Interviewer: The target is a Fur family transcriptional regulator from Erysipelothrix larvae: MLMITKQRKRILDLIMQSDVHLSAEMVHDILKNDIDPIGVATVYRALNLLYEAGYINRIHHPQYGYVYDKNVNEHYHFHCTKCHNILDVDLPYGEGINEEIKRHINGDVCSHSLMFEGICEDCKKNTES

The starting design is a 91-residue minibinder: QSARERFREIAREESDEIFALMKARADADDDDDADDDEDDEEYKLMAKLGLTDKEIHSLFAFFEEERGRKSTEDLREAFFRRFLAIAEAKQ

Computed backbone of the complex, before any changes:
Amino acid sequence: MLMITKQRKRILDLIMQSDVHLSAEMVHDILKNDIDPIGVATVYRALNLLYEAGYINRIHHPQYGYVYDKNVNEHYHFHCTKCHNILDVDLPYGEGINEEIKRHINGDVCSHSLMFEGICEDCKKNTES
Amino acid sequence: QSARERFREIAREESDEIFALMKARADADDDDDADDDEDDEEYKLMAKLGLTDKEIHSLFAFFEEERGRKSTEDLREAFFRRFLAIAEAKQ
């Protein structure tokens, strides 16, 4: 069980309050000017420990590296190749895919992830015509 | 000794110094008590060597993600390969 220290709580609260998926660099930029400043090493260590302990998830962003997701339930993401936003996909998680793969590799399958790529609704509305 | 060999030797020395600082910090049982120094020694060293903020962040990310998966020796070598790639791209 991960102990939630003062700095880990600050970072967790920031992730939980954010309307966007933050990278570690963004977290550091936000917190470095706080009344109780935080070092880069502490940010990366805390985010990784929180992720490994299951308090937050992380998403590989094609441009920004890892970004962190307050929603730890299995779900899917969509990356818009024009605006680069990552959107949550409202699609039930396909547990059956895990079971199918289990049969192919003869092992335990814990999870899977999918990142769809395309053009989001907002960017579609901004077509040249 | 070729310029390429000299460059790689210098990069190795720099990488090993940075790695030692990161490893020492990680081995310390760190918690909420570090509130007066917002910049790490390893960050300051990388900045002094001319790495950009993005490059510095990429090395922190790599170190923290991989240090639980690799022995110290394997981690040091993998870190060096990442550092060397950054250094070569800046030439």

How does it sit?

Designer: Its fourth helix lays His57, Phe60, Ala61 and Glu64 against the target's Tyr44, while its Asp40 and Tyr43 meet the target's Ala41 and Val40. Every structure and outcome here is computed, not measured.

Interviewer: With the binder's aspartate 31 changed to glycine, is binding tighter or looser?

Designer: Neither; it is predicted to be about the same. This loop residue only grazes the target's Thr5, so there seems little to lose. The starting design remains our template.

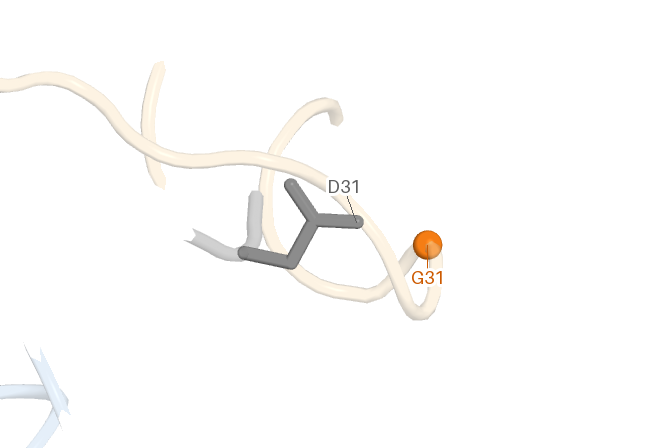
Aspartate 31 to glycine, with no target residue near enough to draw; close-ups show old side chains gray, new ones orange and target residues blue. In every panel, a dashed line is a polar contact in that particular model; the text goes by what most predictions agree on, which may be fewer bonds.

Interviewer: What is the net effect of aspartate 35 to leucine with phenylalanine 60 to alanine?

Designer: A predicted gain. Loop position 35 makes no steady contact either way. Ala60 keeps the target's Val40 and Tyr44 but gives up Ala41. The pose shifts, and the binder's Asp40 now hydrogen-bonds to the target's His28, and its Glu42 to the target's Ala41 backbone. Less bulk may allow this reseating, though neither replacement is isolated. This becomes the template.

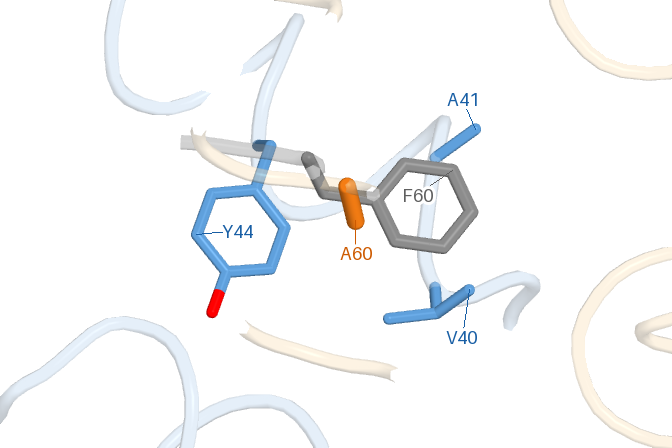
Phenylalanine 60 to alanine, beside the target's Val40, Ala41 and Tyr44.

Interviewer: Would alanine 11 to isoleucine, aspartate 36 to alanine, glutamate 42 to methionine and tyrosine 43 to lysine destabilise the complex?

Designer: Yes, the prediction is a less stable complex. Positions 11 and 36 contribute little contact. Met42 cannot keep glutamate's hydrogen bond, and Lys43 loses the ring's packing against the target's His28 and Val40. The pose shifts, costing the binder's Asp40 its hydrogen bonds.

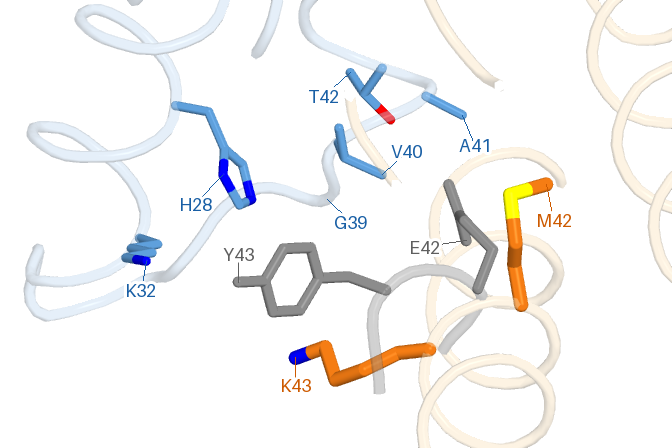
Glutamate 42 to methionine and tyrosine 43 to lysine, near the target's His28, Val40 and Ala41.

Interviewer: What does aspartate 29 to tyrosine do to predicted binding?

Designer: Neutral. This loop residue trades salt bridges with the target's Arg8 and Arg45 for a backbone hydrogen bond to Arg8 and packing on Thr42. The binder's Glu64 pairs with that Arg45 instead, perhaps compensating. The template stays.

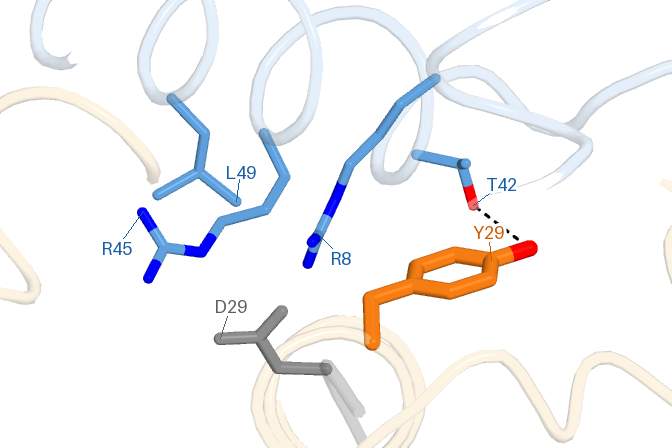
Aspartate 29 to tyrosine, with the target's Arg8, Thr42 and Arg45.

Interviewer: Is aspartate 36 to tryptophan favourable or unfavourable?

Designer: Neither, in the model. The aspartate just brushes the target's Lys6 and Gln7, and tryptophan finds no lasting partner, so we keep the template.

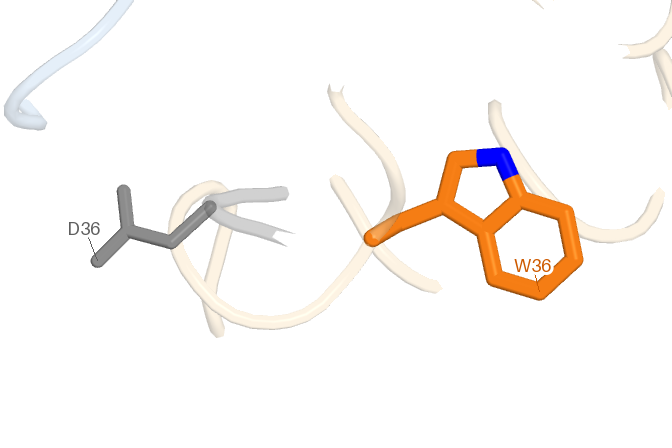
Aspartate 36 to tryptophan, with no target residue within drawing range.

Interviewer: Is binding lower or higher after methionine 22 to asparagine, tyrosine 43 to phenylalanine, alanine 60 to glutamate and arginine 67 to leucine?

Designer: Predicted to be far lower, with no reliable placement. In the template, Met22 grazes the target's Ala41, Tyr43 leans on its His28, and Arg67 nears its Arg45. Glu60 would push charge against the target's Val40 and Tyr44, a plausible cause, but only one of several.

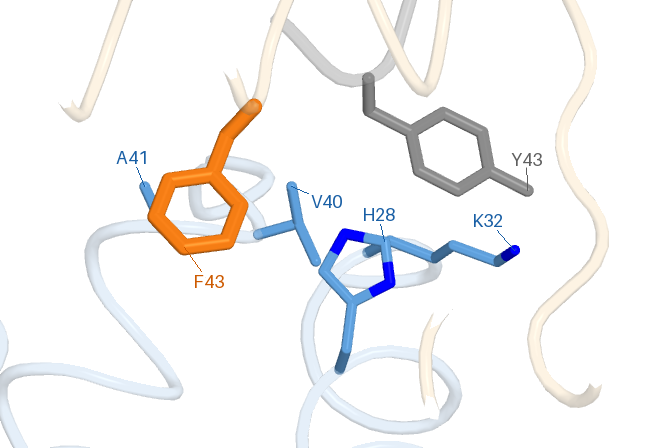
Tyrosine 43 to phenylalanine, laid onto the template's pose by the target's His28 and Val40.

Interviewer: Does the variant with alanine 26 to glutamate, aspartate 40 to serine, histidine 57 to glutamine and glutamate 64 to aspartate bind more tightly or more loosely?

Designer: Far more loosely, by prediction, and its position is uncertain. Ala26 hardly touches the target, but the others supply hydrogen bonds: Asp40 to the target's His28, His57 to its Tyr44, and Glu64 to its Asn48. Altering their reach and shape together may undo that network.

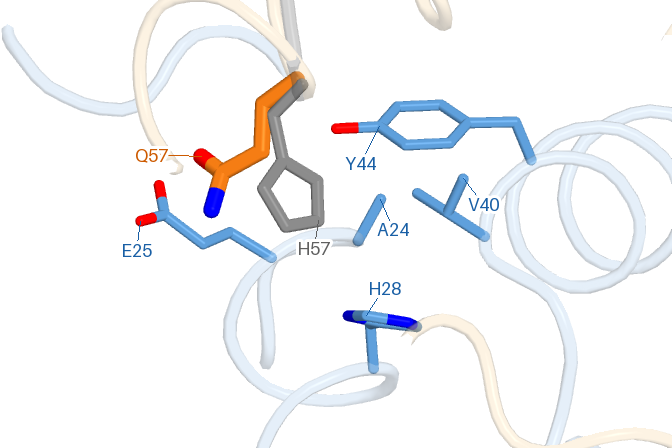
Histidine 57 to glutamine, laid onto the template's pose by the target's Glu25, His28 and Tyr44.

Interviewer: What is the net effect of alanine 26 to tryptophan, aspartate 36 to glutamine, aspartate 40 to asparagine and alanine 61 to tyrosine?

Designer: A large predicted loss, without a dependable pose. Asn40 removes the charge beside the target's His28, while big rings replace alanines near its Arg45 and Tyr44. Crowding is possible, but the causes cannot be separated.

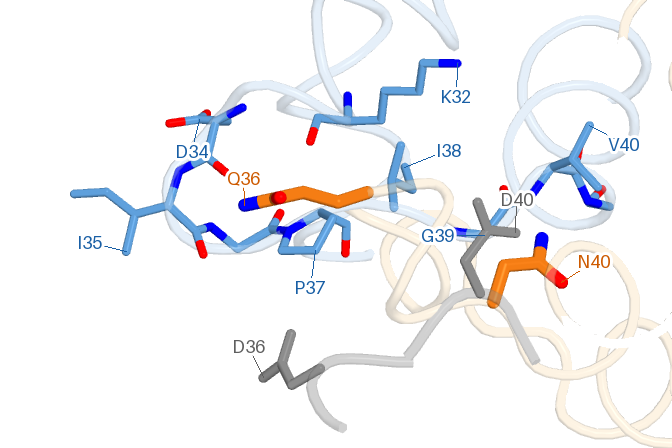
Aspartate 40 to asparagine and aspartate 36 to glutamine, overlaid on the template's pose near the target's Pro37, Gly39 and Val40.

Interviewer: Would glutamate 64 to leucine alone destabilise the complex?

Designer: Yes, severely, according to the model, which finds no convincing arrangement. Glu64 lies against the target's Tyr44 and Arg45 and hydrogen-bonds to its Asn48. Leucine offers neither charge nor hydrogen bonding, suggesting this spot needs a long acidic side chain.

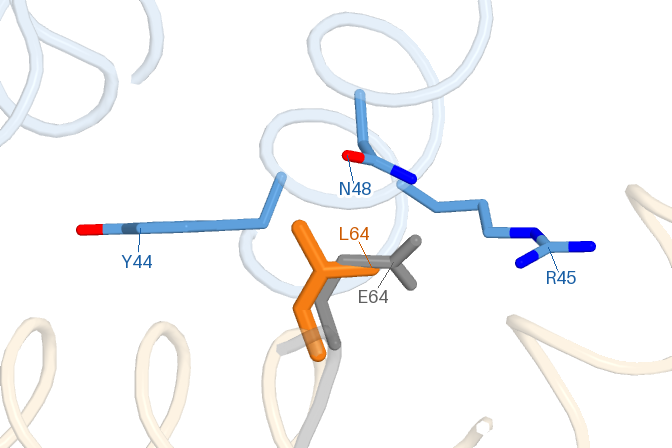
Glutamate 64 to leucine, with the target's Tyr44, Arg45 and Asn48.

Interviewer: Briefly, what is the effect of tyrosine 43 to lysine, aspartate 53 to glutamate, glutamate 64 to methionine and phenylalanine 83 to leucine?

Designer: Strongly negative, as predicted binding goes. Met64 keeps the target's Tyr44 and Arg45 but loses Asn48, and Lys43 abandons the target's His28 and Val40. Glu53 gains a salt bridge to the target's Lys32, and position 83 stays out of contact. The pose shifts, and the binder's Asp40 again lets go.

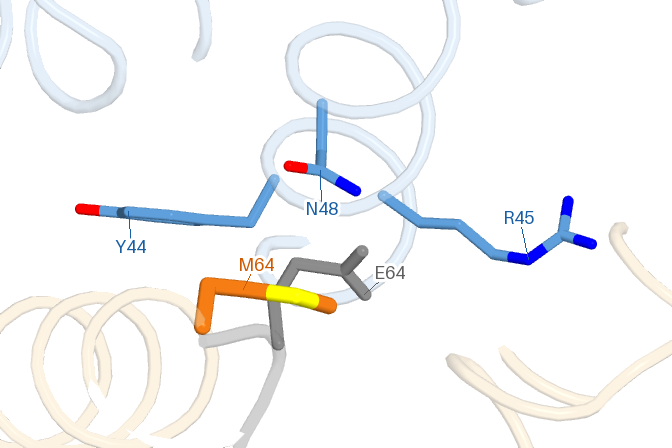
Glutamate 64 to methionine, with the target's Tyr44, Arg45 and Asn48.

Interviewer: Is glutamate 38 to methionine with aspartate 40 to serine favourable or unfavourable?

Designer: Very unfavourable, the model says. Position 38 has no steady contact before or after. Ser40 loses the hydrogen bonds to the target's His28 and Val40 backbone, which makes it the likelier cause.

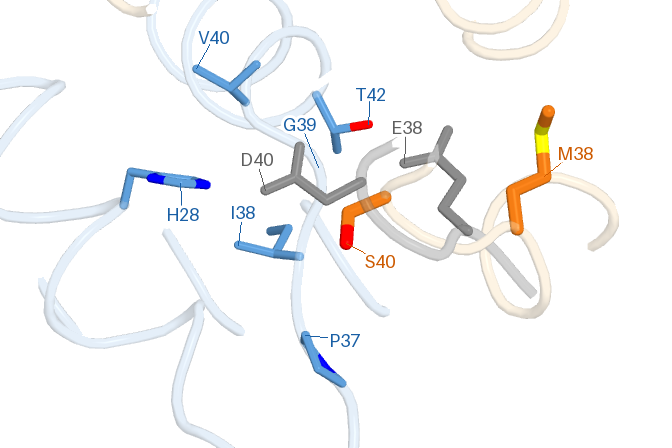
Aspartate 40 to serine and glutamate 38 to methionine, near the target's His28, Gly39 and Val40.

Interviewer: Is binding lower or higher with only aspartate 53 to glutamate?

Designer: Lower, by prediction. This fourth-helix residue escapes the like charges of the target's Glu25 and Asp29 and forms a salt bridge with its Lys32. That sounds helpful, so the contacts don't explain the loss.

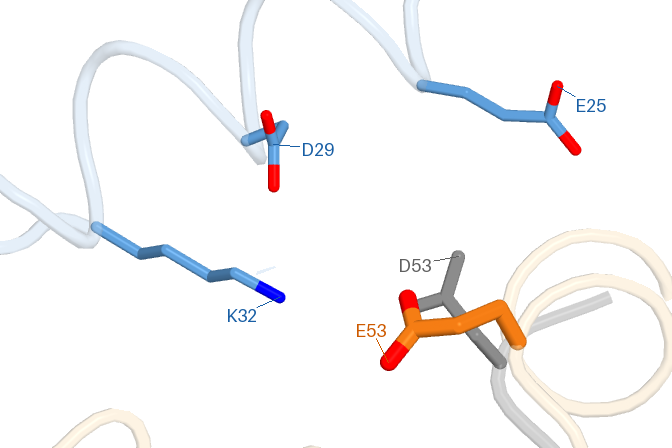
Aspartate 53 to glutamate, with the target's Glu25, Asp29 and Lys32.

Interviewer: Do arginine 25 to lysine and aspartate 53 to tryptophan tighten or loosen binding?

Designer: They are predicted to loosen it greatly, leaving no trustworthy pose. The binder's Arg25 only skims the target's Ala41 and Thr42. Position 53 faces charged residues and may tolerate extra size poorly, though this pair cannot establish that.

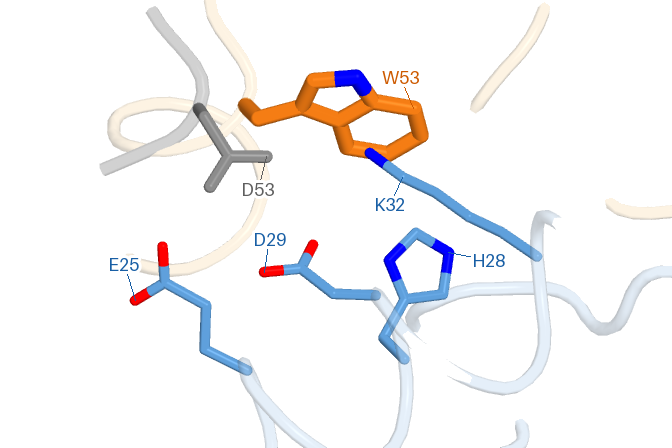
Aspartate 53 to tryptophan, with the target's Glu25, His28, Asp29 and Lys32.

Interviewer: What is the net effect of phenylalanine 83 to leucine by itself?

Designer: A computed gain. Neither side chain steadily touches the target from the fifth helix, but the binder's Met22 now rests on the target's Ala41, and its His57 on the target's Val40. The effect is presumably indirect, perhaps through internal packing. This is the new template.

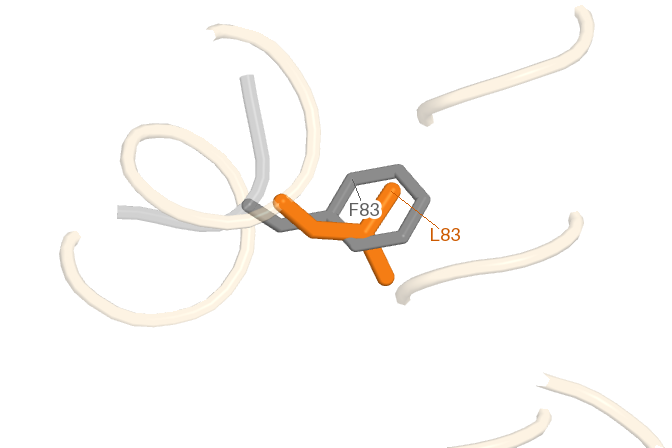
Phenylalanine 83 to leucine, with no target residue close enough to draw.

Interviewer: Would glutamate 5 to phenylalanine, threonine 52 to serine, phenylalanine 63 to tyrosine and phenylalanine 80 to tyrosine destabilise the complex?

Designer: No, it is predicted to be stabilised. None makes steady target contact, before or after. The binder's Arg25 and Arg67 settle against the target's Ala41 and Arg45, while its His57 and Ala60 leave the target's Val40. No single replacement can be credited, and all four enter the template.

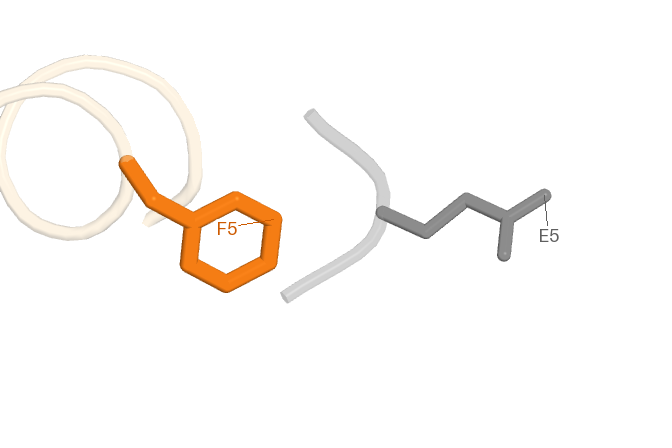
Glutamate 5 to phenylalanine, with no target residue near enough to show.

Interviewer: In short, what is the effect of aspartate 40 to leucine, tyrosine 43 to isoleucine, glutamate 64 to glutamine and arginine 67 to glutamine?

Designer: Strongly negative in the prediction. Leu40, Ile43 and Gln67 lose their contacts. Uncharged Gln64 keeps the target's Tyr44 and reaches Tyr68, but drops the Arg45 salt bridge and Asn48 hydrogen bond. The pose shifts, breaking the binder's Asp29 salt bridges too.

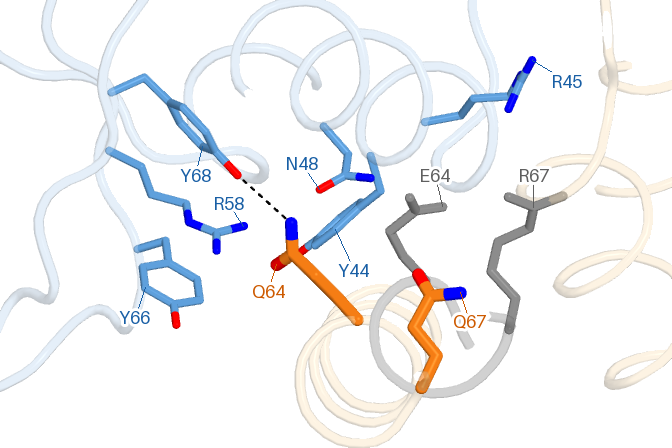
Glutamate 64 to glutamine and arginine 67 to glutamine, near the target's Tyr44, Arg45, Asn48 and Tyr68.

Interviewer: Is arginine 25 to lysine alone favourable or unfavourable?

Designer: Neither; it is predicted to be neutral, and the template stays. Both side chains rest on the target's Ala41. That points toward Trp53 in the earlier pair, although the template has since changed.

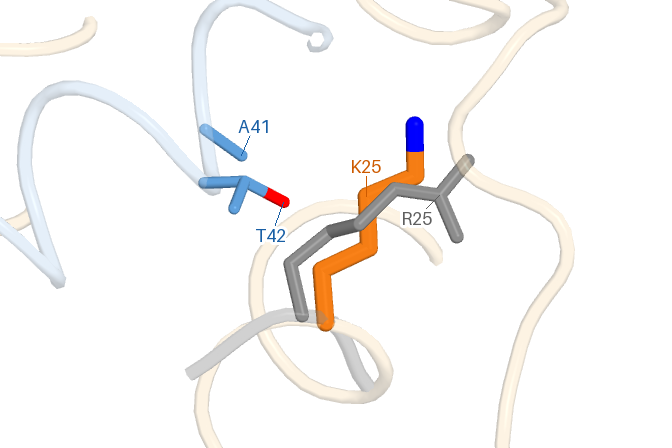
Arginine 25 to lysine, with the target's Ala41 and Thr42.

Interviewer: Which design is best overall?

Designer: The current template, carrying Phe5, Leu35, Ser52, Ala60, Tyr63, Tyr80 and Leu83. It is predicted to bind far better than the start, with a confidently modelled interface.

Its sequence is: QSARFRFREIAREESDEIFALMKARADADDDDDALDDEDDEEYKLMAKLGLSDKEIHSLAAFYEEERGRKSTEDLREAFYRRLLAIAEAKQ

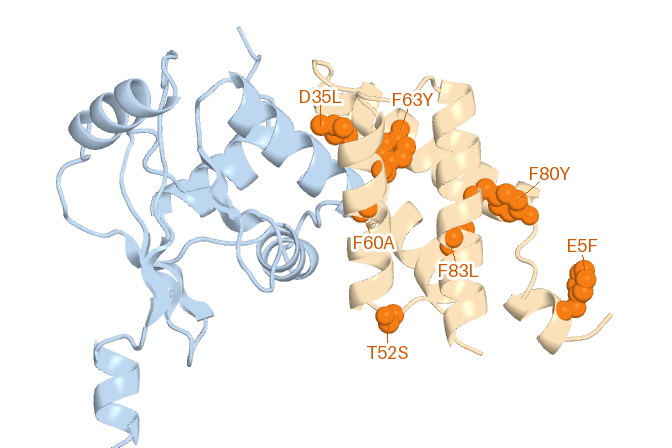
The final complex, target pale blue and binder pale orange, with side chains that differ from the start as orange spheres.

Interviewer: What does this target want from a binder?

Designer: The predictions favour glutamate at binder position 64, against the target's Tyr44, Arg45 and Asn48, and aspartate at 40, hydrogen-bonding to the target's His28 and Val40 backbone. With support only from combined replacements, they also favour keeping the binder's Glu42 by the target's Ala41, its Tyr43 and His57 by the target's His28, and small residues at 60 and 61 over the target's Tyr44. Avoid uncharged residues at binder positions 40 and 64, and larger ones at 53, even when they promise a salt bridge. Positions 25, 29, 31 and 36 appear tolerant, and residues outside the interface can still improve predicted binding.